Interviewer: The binder covers a mostly helical surface, with an adjoining loop, on a SiaC family regulatory phosphoprotein domain-containing protein from unclassified Bacteroidota.

The target, possibly a single domain, is: MNTLRIESTEISPKIVYDANKYHFEIIGESRPENVREFYDPVIEWMDNFINEINIEKELNFDFKLEYFNSSSAKYILDILYKLTEYNAKGLIITINWYYEDGDDDMLEAGQEMSRMVSFKFNYVIILD

The starting antibody Fv is: VH: QVQLQESGAELVRPGASVKLSCKASGYTFSMSLMNWVKQRPGQGLEWIGNIIPFLDLINYNQKFKDKATLTVDKSSNTAYIQLSSPTSEDSAVYYCTRAGGDQSYWGQGTTLTVSA VL: DIQLTQSPALMSASPGEKVTMTCSASSSVSAMYWYQQKPRSSPKPWIYLTDDLYSGVPARFSGSGSGTSYSLTISSMEAEDAATYYCQQLSRYKLTFGGGTKLELK

A model of the two together, with the target as the first chain:
């Protein structure tokens, strides 16, 4: 399975989805000018991933988002829905939602997304 | 503290359009699913549809797509349901409810009566 | 759209009895929610994300299940538990409710 690797920019997050190392993360700010163009490759990779992975593996997906706009939020929800579909197919999925200490808005955003996708998140505070 | 305050009971004639409201407070209105649910006397719960204000996304139960119109006023954190051409089948309690999860809340319900 | 079927539609239990009711989904879902409703009251959130109790819900209640099969259990029936219980799922922004299980005190 090929690794998905997208480097961050001033307006888009870093994405590393590496099935060989079982390392899956999104990091940074998401406000790309063309949100579809940015996220479509991520969704396509995820559609292909489930067809190639052994279903008994435990997978951790890390969401280390500093900010996202409304158009990005829709794609972030689509990614989260894909993860719930992986779980429905027998994969053991853990969603780790990171938020900075005192960032109540980011914590609440994760809680609302968890409610929307009907899936428990593990909330991880970033201490600095 | 989260509160969902619905508008008062309505008595309408058949065909007279009606608009019910739900004012939300105590949480981030824009990021939450705001749902409308119908319950006829002695009957179960029927989901009508919802809005996610931050996404400008509206979803309908197919059964209600031609009956109900859902809107929001983000400046007042108020959700609305408008029922077109009401009939006796529309007589029910209408609830607004924040999406599930650990902080799910329901409005008190608005009773709509459509006279014969 | 996902349909939810609750069984039984009506049941009764004596104080102290174990109560189990079920909710079946027409296709796999990631979690189930449960609501308690008494006459002339709005539904009360009862169980979220399959097995977590809302604040104030007595510990005798539990939820379980996965995929297409979910249940609500009362370990020891009490009179105040007589109510109608609804299951609910949320997938792709759309909610579905089960038809309800009416639980009566015998």
């Amino acid at each position: 399975m090929n690794t998905l690797r997208i480097e961050s920019t001033e307006i888009s997050p870093k994405i590393v989805y590496d099935a060989n190392k079982y390392h899956f993360e999104i990091i940074g700010e998401s406000r790309p000018e063309n949100v579809r163009e940015f996220y479509d490759p991520v969704i396509e990779w995820m559609d292909n991933f489930i067809n190639e992975i052994n279903i008994e593996k435990e997978l951790n997906f890390d969401f280390k988002l500093e900010y996202f706009n409304s158009s990005s939020a829709k794609y972030i929800l689509d990614i989260l829905y894909k993860l719930t579909e992986y779980n429905a197919k027998g994969l053991i999925i853990t969603i780790n939602w990171y938020y900075e200490d005192g960032d109540d808005d980011m914590l609440e955003a994760g809680q609302e997304m968890s409610r929307m996708v009907s899936f428990k998140f593990n909330y991880v505070i970033i201490l600095d | 503290q989260v509160q969902l305050q619905e508008s008062g009971a309505e008595l309408v004639r058949p065909g007279a359009s009606v608009k019910l409201s739900c004012k939300a407070s105590g949480y981030t209105f824009s990021m939450s699913l705001m749902n409308w649910v119908k319950q006829r006397p002695g009957q179960g719960l029927e989901w009508i549809g919802n809005i996610i204000p931050f996404l400008d996304l509206i979803n309908y139960n197919q059964k209600f797509k031609d009956k109900a119109t859902l809107t929001v006023d983000k400046s007042s954190n108020t959700a609305y349901i408008q029922l077109s051409s009401p009939t006796s089948e529309d007589s029910a309690v209408y609830y607004c409810t924040r999406a599930g999860g650990d902080q799910s809340y329901w409005g008190q319900g608005t009773t709509l009566t459509v006279s014969a | 759209d996902i349909q939810l079927t609750q069984s039984p539609a009506l049941m009764s239990a004596s104080p102290g009895e174990k109560v189990t009711m079920t909710c079946s989904a027409s296709s796999s879902v990631s979690a189930m929610y449960w609501y308690q409703q008494k006459p002339r009251s709005s539904p009360k959130p009862w169980i979220y994300l399959t097995d977590d109790l809302y604040s104030g819900v007595p510990a005798r209640f539990s939820g379980s299940g996965s995929g297409t099969s979910y249940s609500l259990t009362i370990s020891s029936m009490e009179a105040e538990d007589a109510a109608t219980y609804y299951c609910q799922q949320l997938s792709r922004y759309k909610l579905t409710f089960g038809g309800g299980t009416k639980l009566e005190l015998k």

How do they meet?

Designer: Every structure and outcome here comes from prediction, so real binding may differ. Numbering runs sequentially along each chain; binder residues are marked heavy or light, and the rest are the target's. The heavy chain covers S70, A73 and K74 and the helical stretch from E108 to M116. The light chain reaches Y81, E85, A88 and the loop at S118 and K120.

Interviewer: The first trial combines heavy T28S, L55F and G100T with light L90F. Worth it?

Designer: Probably not; binding is predicted to fall sharply. Heavy S28 lacks threonine's hydrogen bond to E108, and the larger heavy F55 keeps A73 but trades S70 and K74 for L77 and M116. Heavy T100 only grazes the target, while light F90 stays against M116. No single replacement can be blamed.

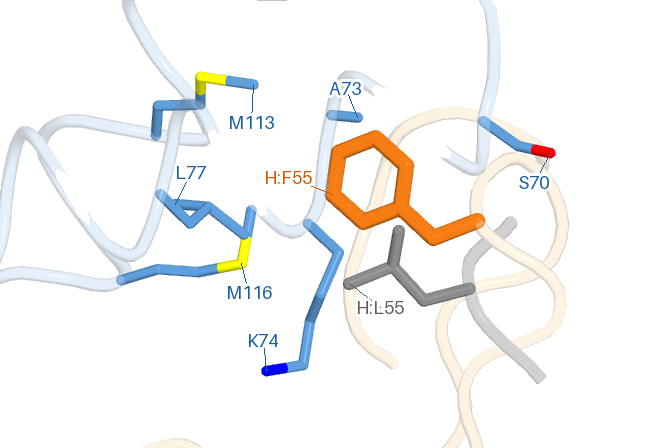
Heavy L55F near S70, A73, K74, L77 and M116, with the old side chain gray, the new one orange and target residues blue. In every panel, a dashed line is a polar contact in that particular model; the discussion ignores those that don't recur across predictions.

Interviewer: What's the binding verdict on heavy L33M?

Designer: Favorable: stronger binding is predicted, making this the running best. Leucine packs against M116, whereas the more flexible methionine only brushes M116 and Y81. Those contacts don't explain the gain.

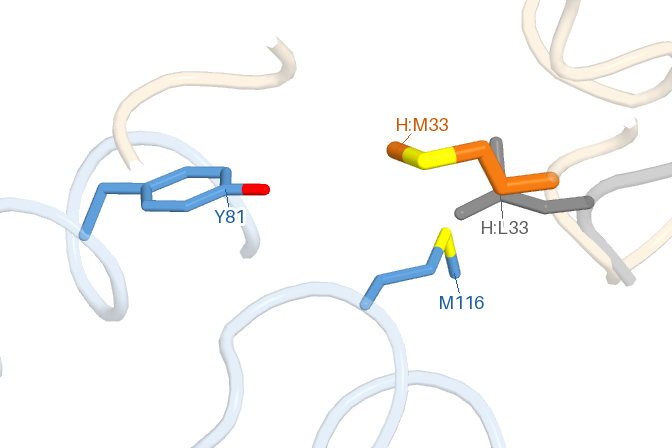
Heavy L33M with Y81 and M116.

Interviewer: With light L49S added, would the binder lose grip?

Designer: No, its predicted grip stays about the same, so the running best stands. The small serine gives up leucine's packing on S118 and K120, and light Y33 loses its hydrogen bond to S118. These loop contacts seem dispensable.

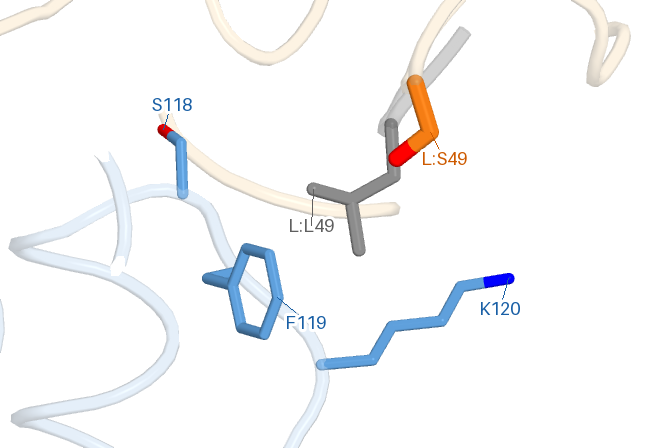
Light L49S beside S118, F119 and K120.

Interviewer: Is light L90F worth making alone?

Designer: Probably not; predicted binding falls. Phenylalanine keeps leucine's contact with M116 and adds R115, so touching more of the target isn't enough. The rigid ring may fit this spot less well, and leucine stays.

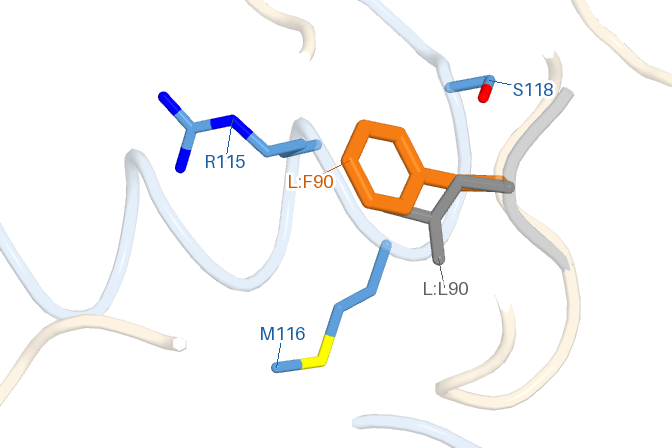
Light L90F with R115, M116 and S118, the old binder laid onto the new pose.

Interviewer: And the verdict on light R92D?

Designer: Favorable: the prediction is stronger binding, and the replacement joins the running best. Arginine forms a salt bridge with E85, while the short, acidic aspartate merely skims Y81. The bridge is apparently unnecessary, but the contacts don't show why reversing the charge helps.

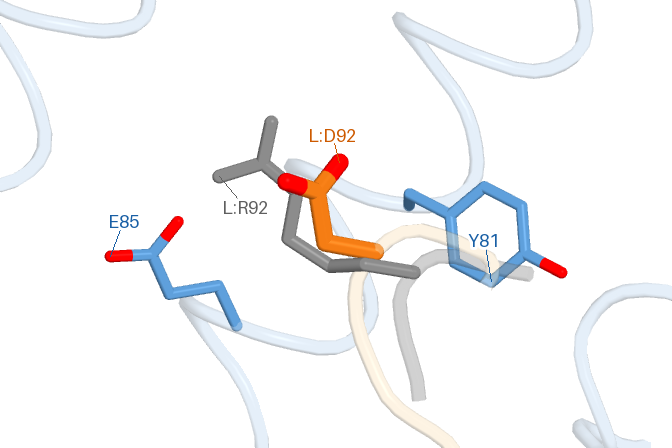
Light R92D with Y81 and E85.

Interviewer: Would heavy F54W and G100K with light Y33F and Y93L loosen the grip?

Designer: No, the expected grip is about the same, and none is kept. The pose shifts. Light L93 lies against M116, giving up tyrosine's packing on L77 and Y81 and its hydrogen bonds to D78 and the K74 backbone. Light F33 moves from S118 to R115, and heavy W54 trades S70 for M116. Heavy K100 makes a salt bridge with E108, so new contacts may offset the losses.

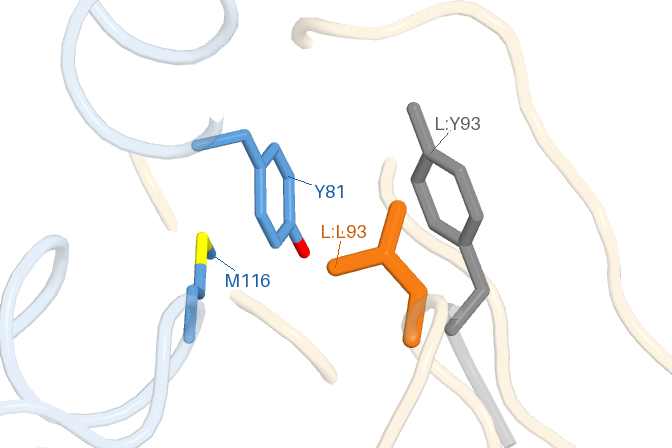
Light Y93L with Y81 and M116, the old binder laid onto the new pose.

Interviewer: How about heavy M31I and G101D with light S28N and S91R? Worth trying?

Designer: Probably not; a large drop in binding is predicted. Heavy D101 gains a salt bridge with R115 and light N28 a hydrogen bond to the A88 backbone, while light R91 makes only glancing contact. But the branched heavy I31 loses A109, heavy L55 leaves S70, and light S30 leaves T84 and N87. The lost packing may outweigh the new polar bonds.

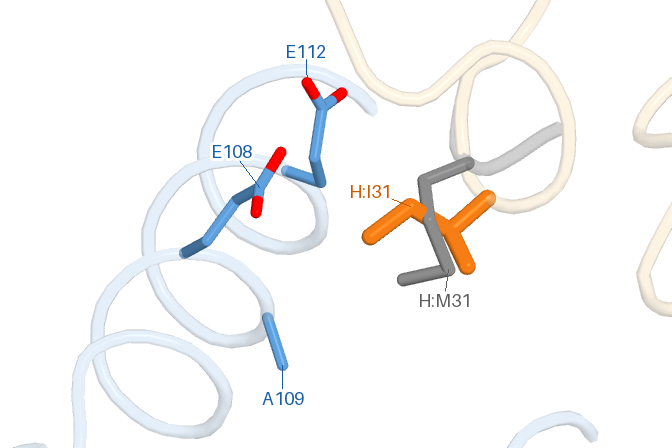
Heavy M31I beside E108, A109 and E112.

Interviewer: What's the verdict on heavy F54L, L57I, G100A and D102Y?

Designer: Unfavorable: much weaker predicted binding. Heavy Y102 reaches Q111, E112 and R115 with packing and hydrogen bonds, but the pose shifts and heavy M31 leaves A109 and E112. Heavy L54 loses A73, heavy I57 loses K74, and heavy A100 adds little. Perhaps the tyrosine's contacts come at the expense of the overall fit, though its effect isn't isolated.

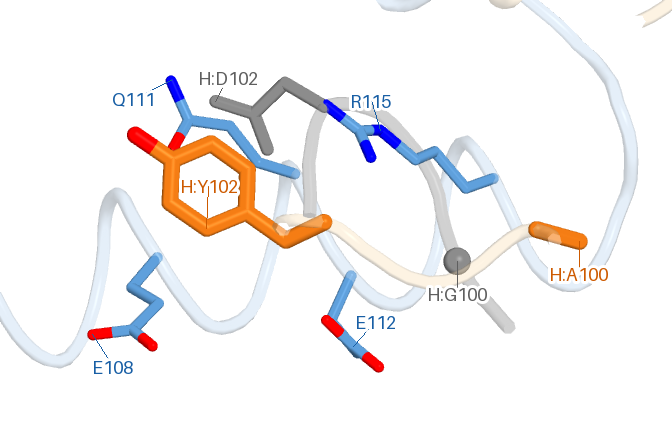
Heavy D102Y and G100A near E108, Q111, E112 and R115, the old binder laid onto the new pose.

Interviewer: Would heavy G100E with light S30N, Y33R and S91G cost any grip?

Designer: Yes, the modelled grip loosens. Heavy E100 packs against R115 without a salt bridge. Light N30 adds a hydrogen bond to the S118 backbone, but light R33 loses tyrosine's hold on S118, and light G91 still only brushes Y81. Heavy T28, M31 and S32 lose contacts with E108, A109 and E112 respectively, which may contribute.

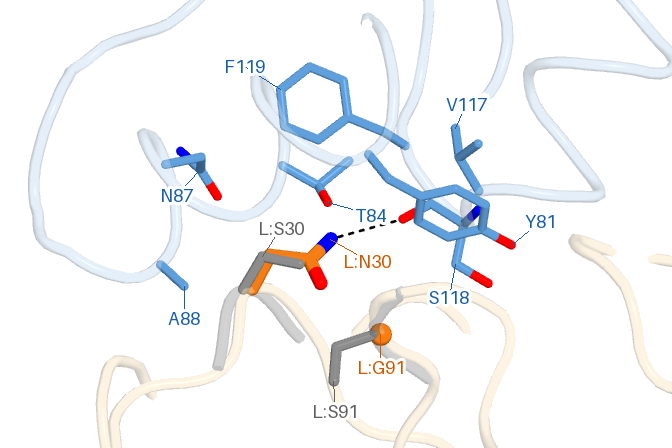
Light S30N and S91G near Y81, T84, N87, A88 and S118.

Interviewer: Is heavy P53A worthwhile?

Designer: Probably not; binding is expected to fall steeply. Neither side chain makes steady contact with the target, yet neighboring heavy F54 and L55 both leave S70. Proline restricts the backbone, so I infer that it holds this CDR-H2 loop in a useful shape. The proline stays.

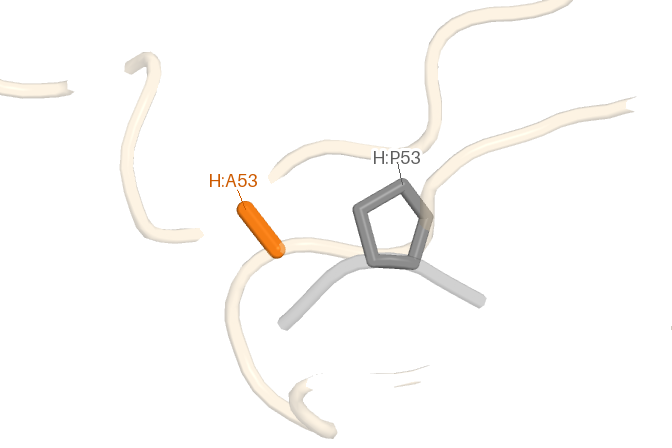
Heavy P53A, with no target residue close enough to be drawn.

Interviewer: What's the binding verdict on heavy R98Y?

Designer: Indifferent: no real change is predicted, so arginine remains. It forms a salt bridge with E112 but sits close to the like-charged R115, while tyrosine scarcely meets either. Losing an attraction and a repulsion together may roughly cancel.

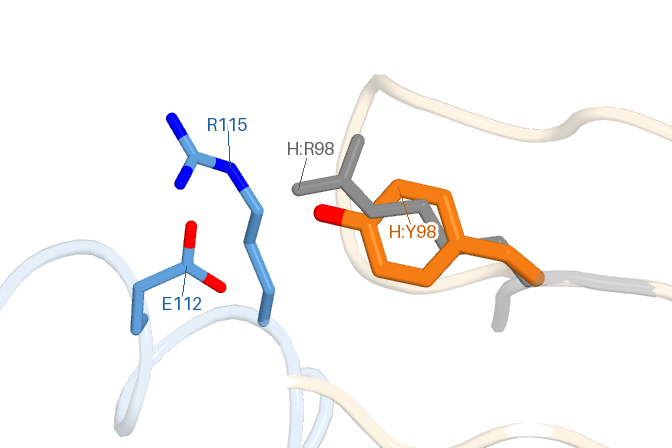
Heavy R98Y with E112 and R115.

Interviewer: If heavy M33L restored the starting residue, would the grip weaken?

Designer: No, the predicted grip holds about level, and methionine is retained. Leucine packs on M116 again, while heavy S32 loses its hydrogen bond to E112 and heavy L55 leaves A73. Methionine's earlier advantage may be small, or depend on the rest of the design.

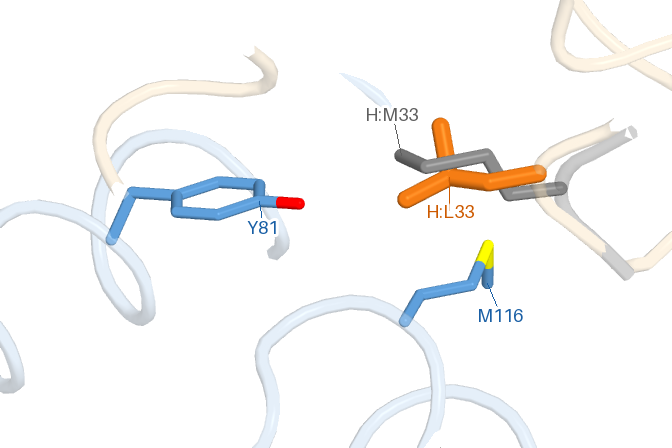
Heavy M33L beside Y81 and M116.

Interviewer: Consider heavy F54L, L55I and L57F with light Y33T. Worth it?

Designer: Probably, yes. A gain in binding is predicted, and all four enter the running best. Heavy L54 keeps S70 but drops A73, heavy I55 covers A73 and K74, and heavy F57 packs on K74, whose long hydrocarbon stem can suit a ring. Light T33 gives up S118 entirely, while light S30 and L49 reach F119 and heavy D102 forms a salt bridge with R115. The smaller threonine may let the loop settle differently, but the credit belongs to the group.

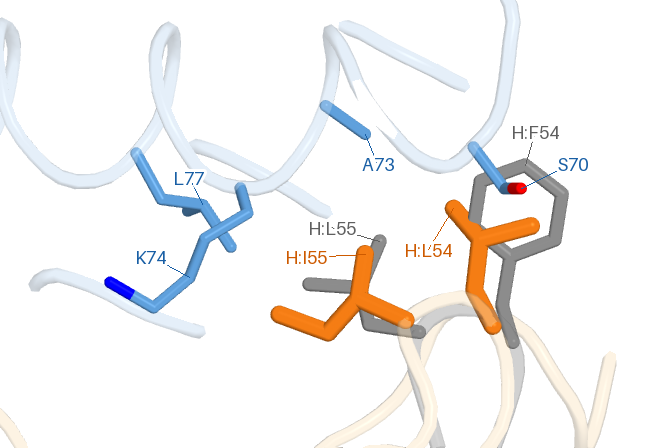
Heavy L55I and F54L beside S70, A73, K74 and L77.

Interviewer: What's the verdict on heavy A99L, Q103E and S104I with light A31S?

Designer: Indifferent: predicted binding hardly changes, and none is carried forward. Heavy E103 packs on R115 as glutamine does, its new charge making no salt bridge. The others remain at or beyond the edge of the interface. Light S30 and L49 lose F119 with no evident net cost.

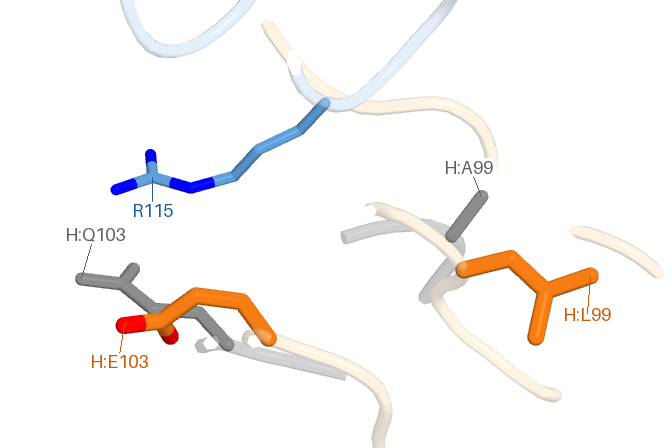
Heavy Q103E and A99L with R115.

Interviewer: Would going back with heavy L54F loosen the grip?

Designer: No, about the same grip is expected, so leucine stays. The ring adds A73 to the S70 contact, and heavy I55 also reaches S70. Either hydrophobic residue seems to serve, suggesting the earlier group's gain comes from its other replacements.

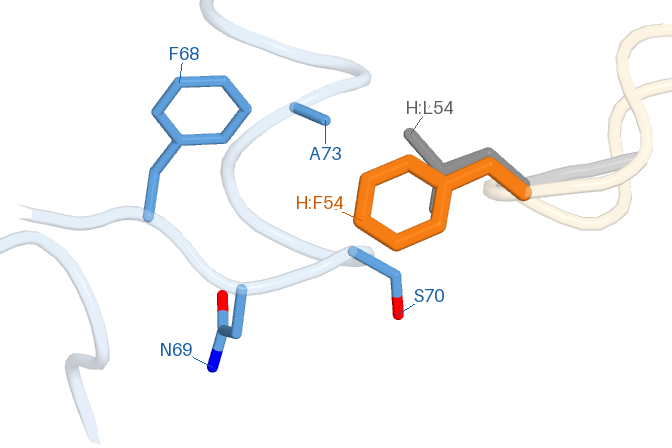
Heavy L54F near F68, N69, S70 and A73.

Interviewer: Are heavy I55M and R98Y with light L49D and S91I worth making?

Designer: Probably not; the prediction is weaker binding. Heavy M55 extends to L77, heavy Y98 swaps the salt bridge with E112 for a hydrogen bond, and light I91 only grazes Y81 and T84. Light D49 loses S118 and F119, and the heavy D102 bridge to R115 disappears. A charged residue may suit the spot beside F119 poorly, but this trial can't separate the causes.

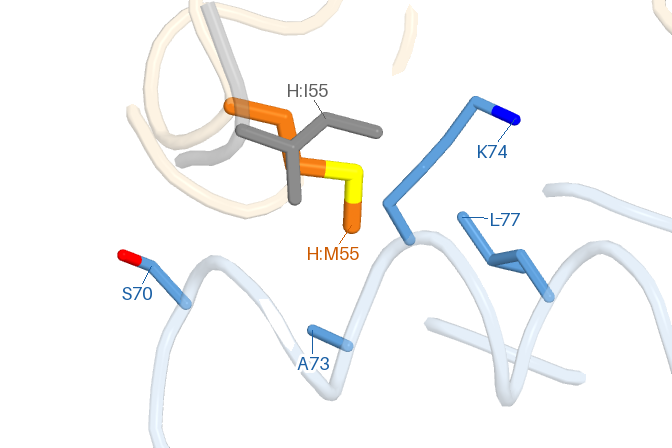
Heavy I55M beside S70, A73, K74 and L77.

Interviewer: Which design comes out best overall?

Designer: The one with heavy L33M, F54L, L55I and L57F plus light Y33T and R92D. It is predicted to bind far better than the start, and its modelled interface is confident.

Its sequence is: VH: QVQLQESGAELVRPGASVKLSCKASGYTFSMSMMNWVKQRPGQGLEWIGNIIPLIDFINYNQKFKDKATLTVDKSSNTAYIQLSSPTSEDSAVYYCTRAGGDQSYWGQGTTLTVSA VL: DIQLTQSPALMSASPGEKVTMTCSASSSVSAMTWYQQKPRSSPKPWIYLTDDLYSGVPARFSGSGSGTSYSLTISSMEAEDAATYYCQQLSDYKLTFGGGTKLELK

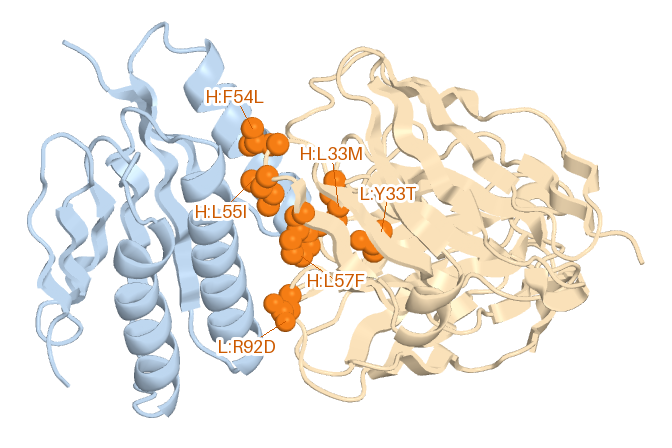
The whole final complex, target pale blue and binder pale orange, with side chains that differ from the start as orange spheres.

Interviewer: So what does this target want from a binder?

Designer: The predictions favor hydrophobic side chains over S70, A73 and K74: leucine or phenylalanine at heavy 54, with heavy I55 and F57, apparently positioned by heavy P53. Along the helix from E108 to M116, the best design has heavy T28 hydrogen bonding to E108, heavy M31 lying on A109 and E112, and heavy I52 on M116. Heavy D102 supplies a negative charge for R115, and heavy R98 pairs with E112, though tyrosine does about as well there.

On the light chain, Y93 packs on K74, L77 and Y81 and hydrogen bonds to D78. The small S28 and S30 sit against A88, with light S30 and L49 reaching F119. The predictions prefer leucine to phenylalanine at light 90, and aspartate to arginine at light 92.

They argue against replacing heavy P53 with alanine, and give no support to enlarging heavy G100 or changing light S91, though those two change only in groups. Above all, they caution against adding a salt bridge or hydrogen bond at the cost of packing across the helices.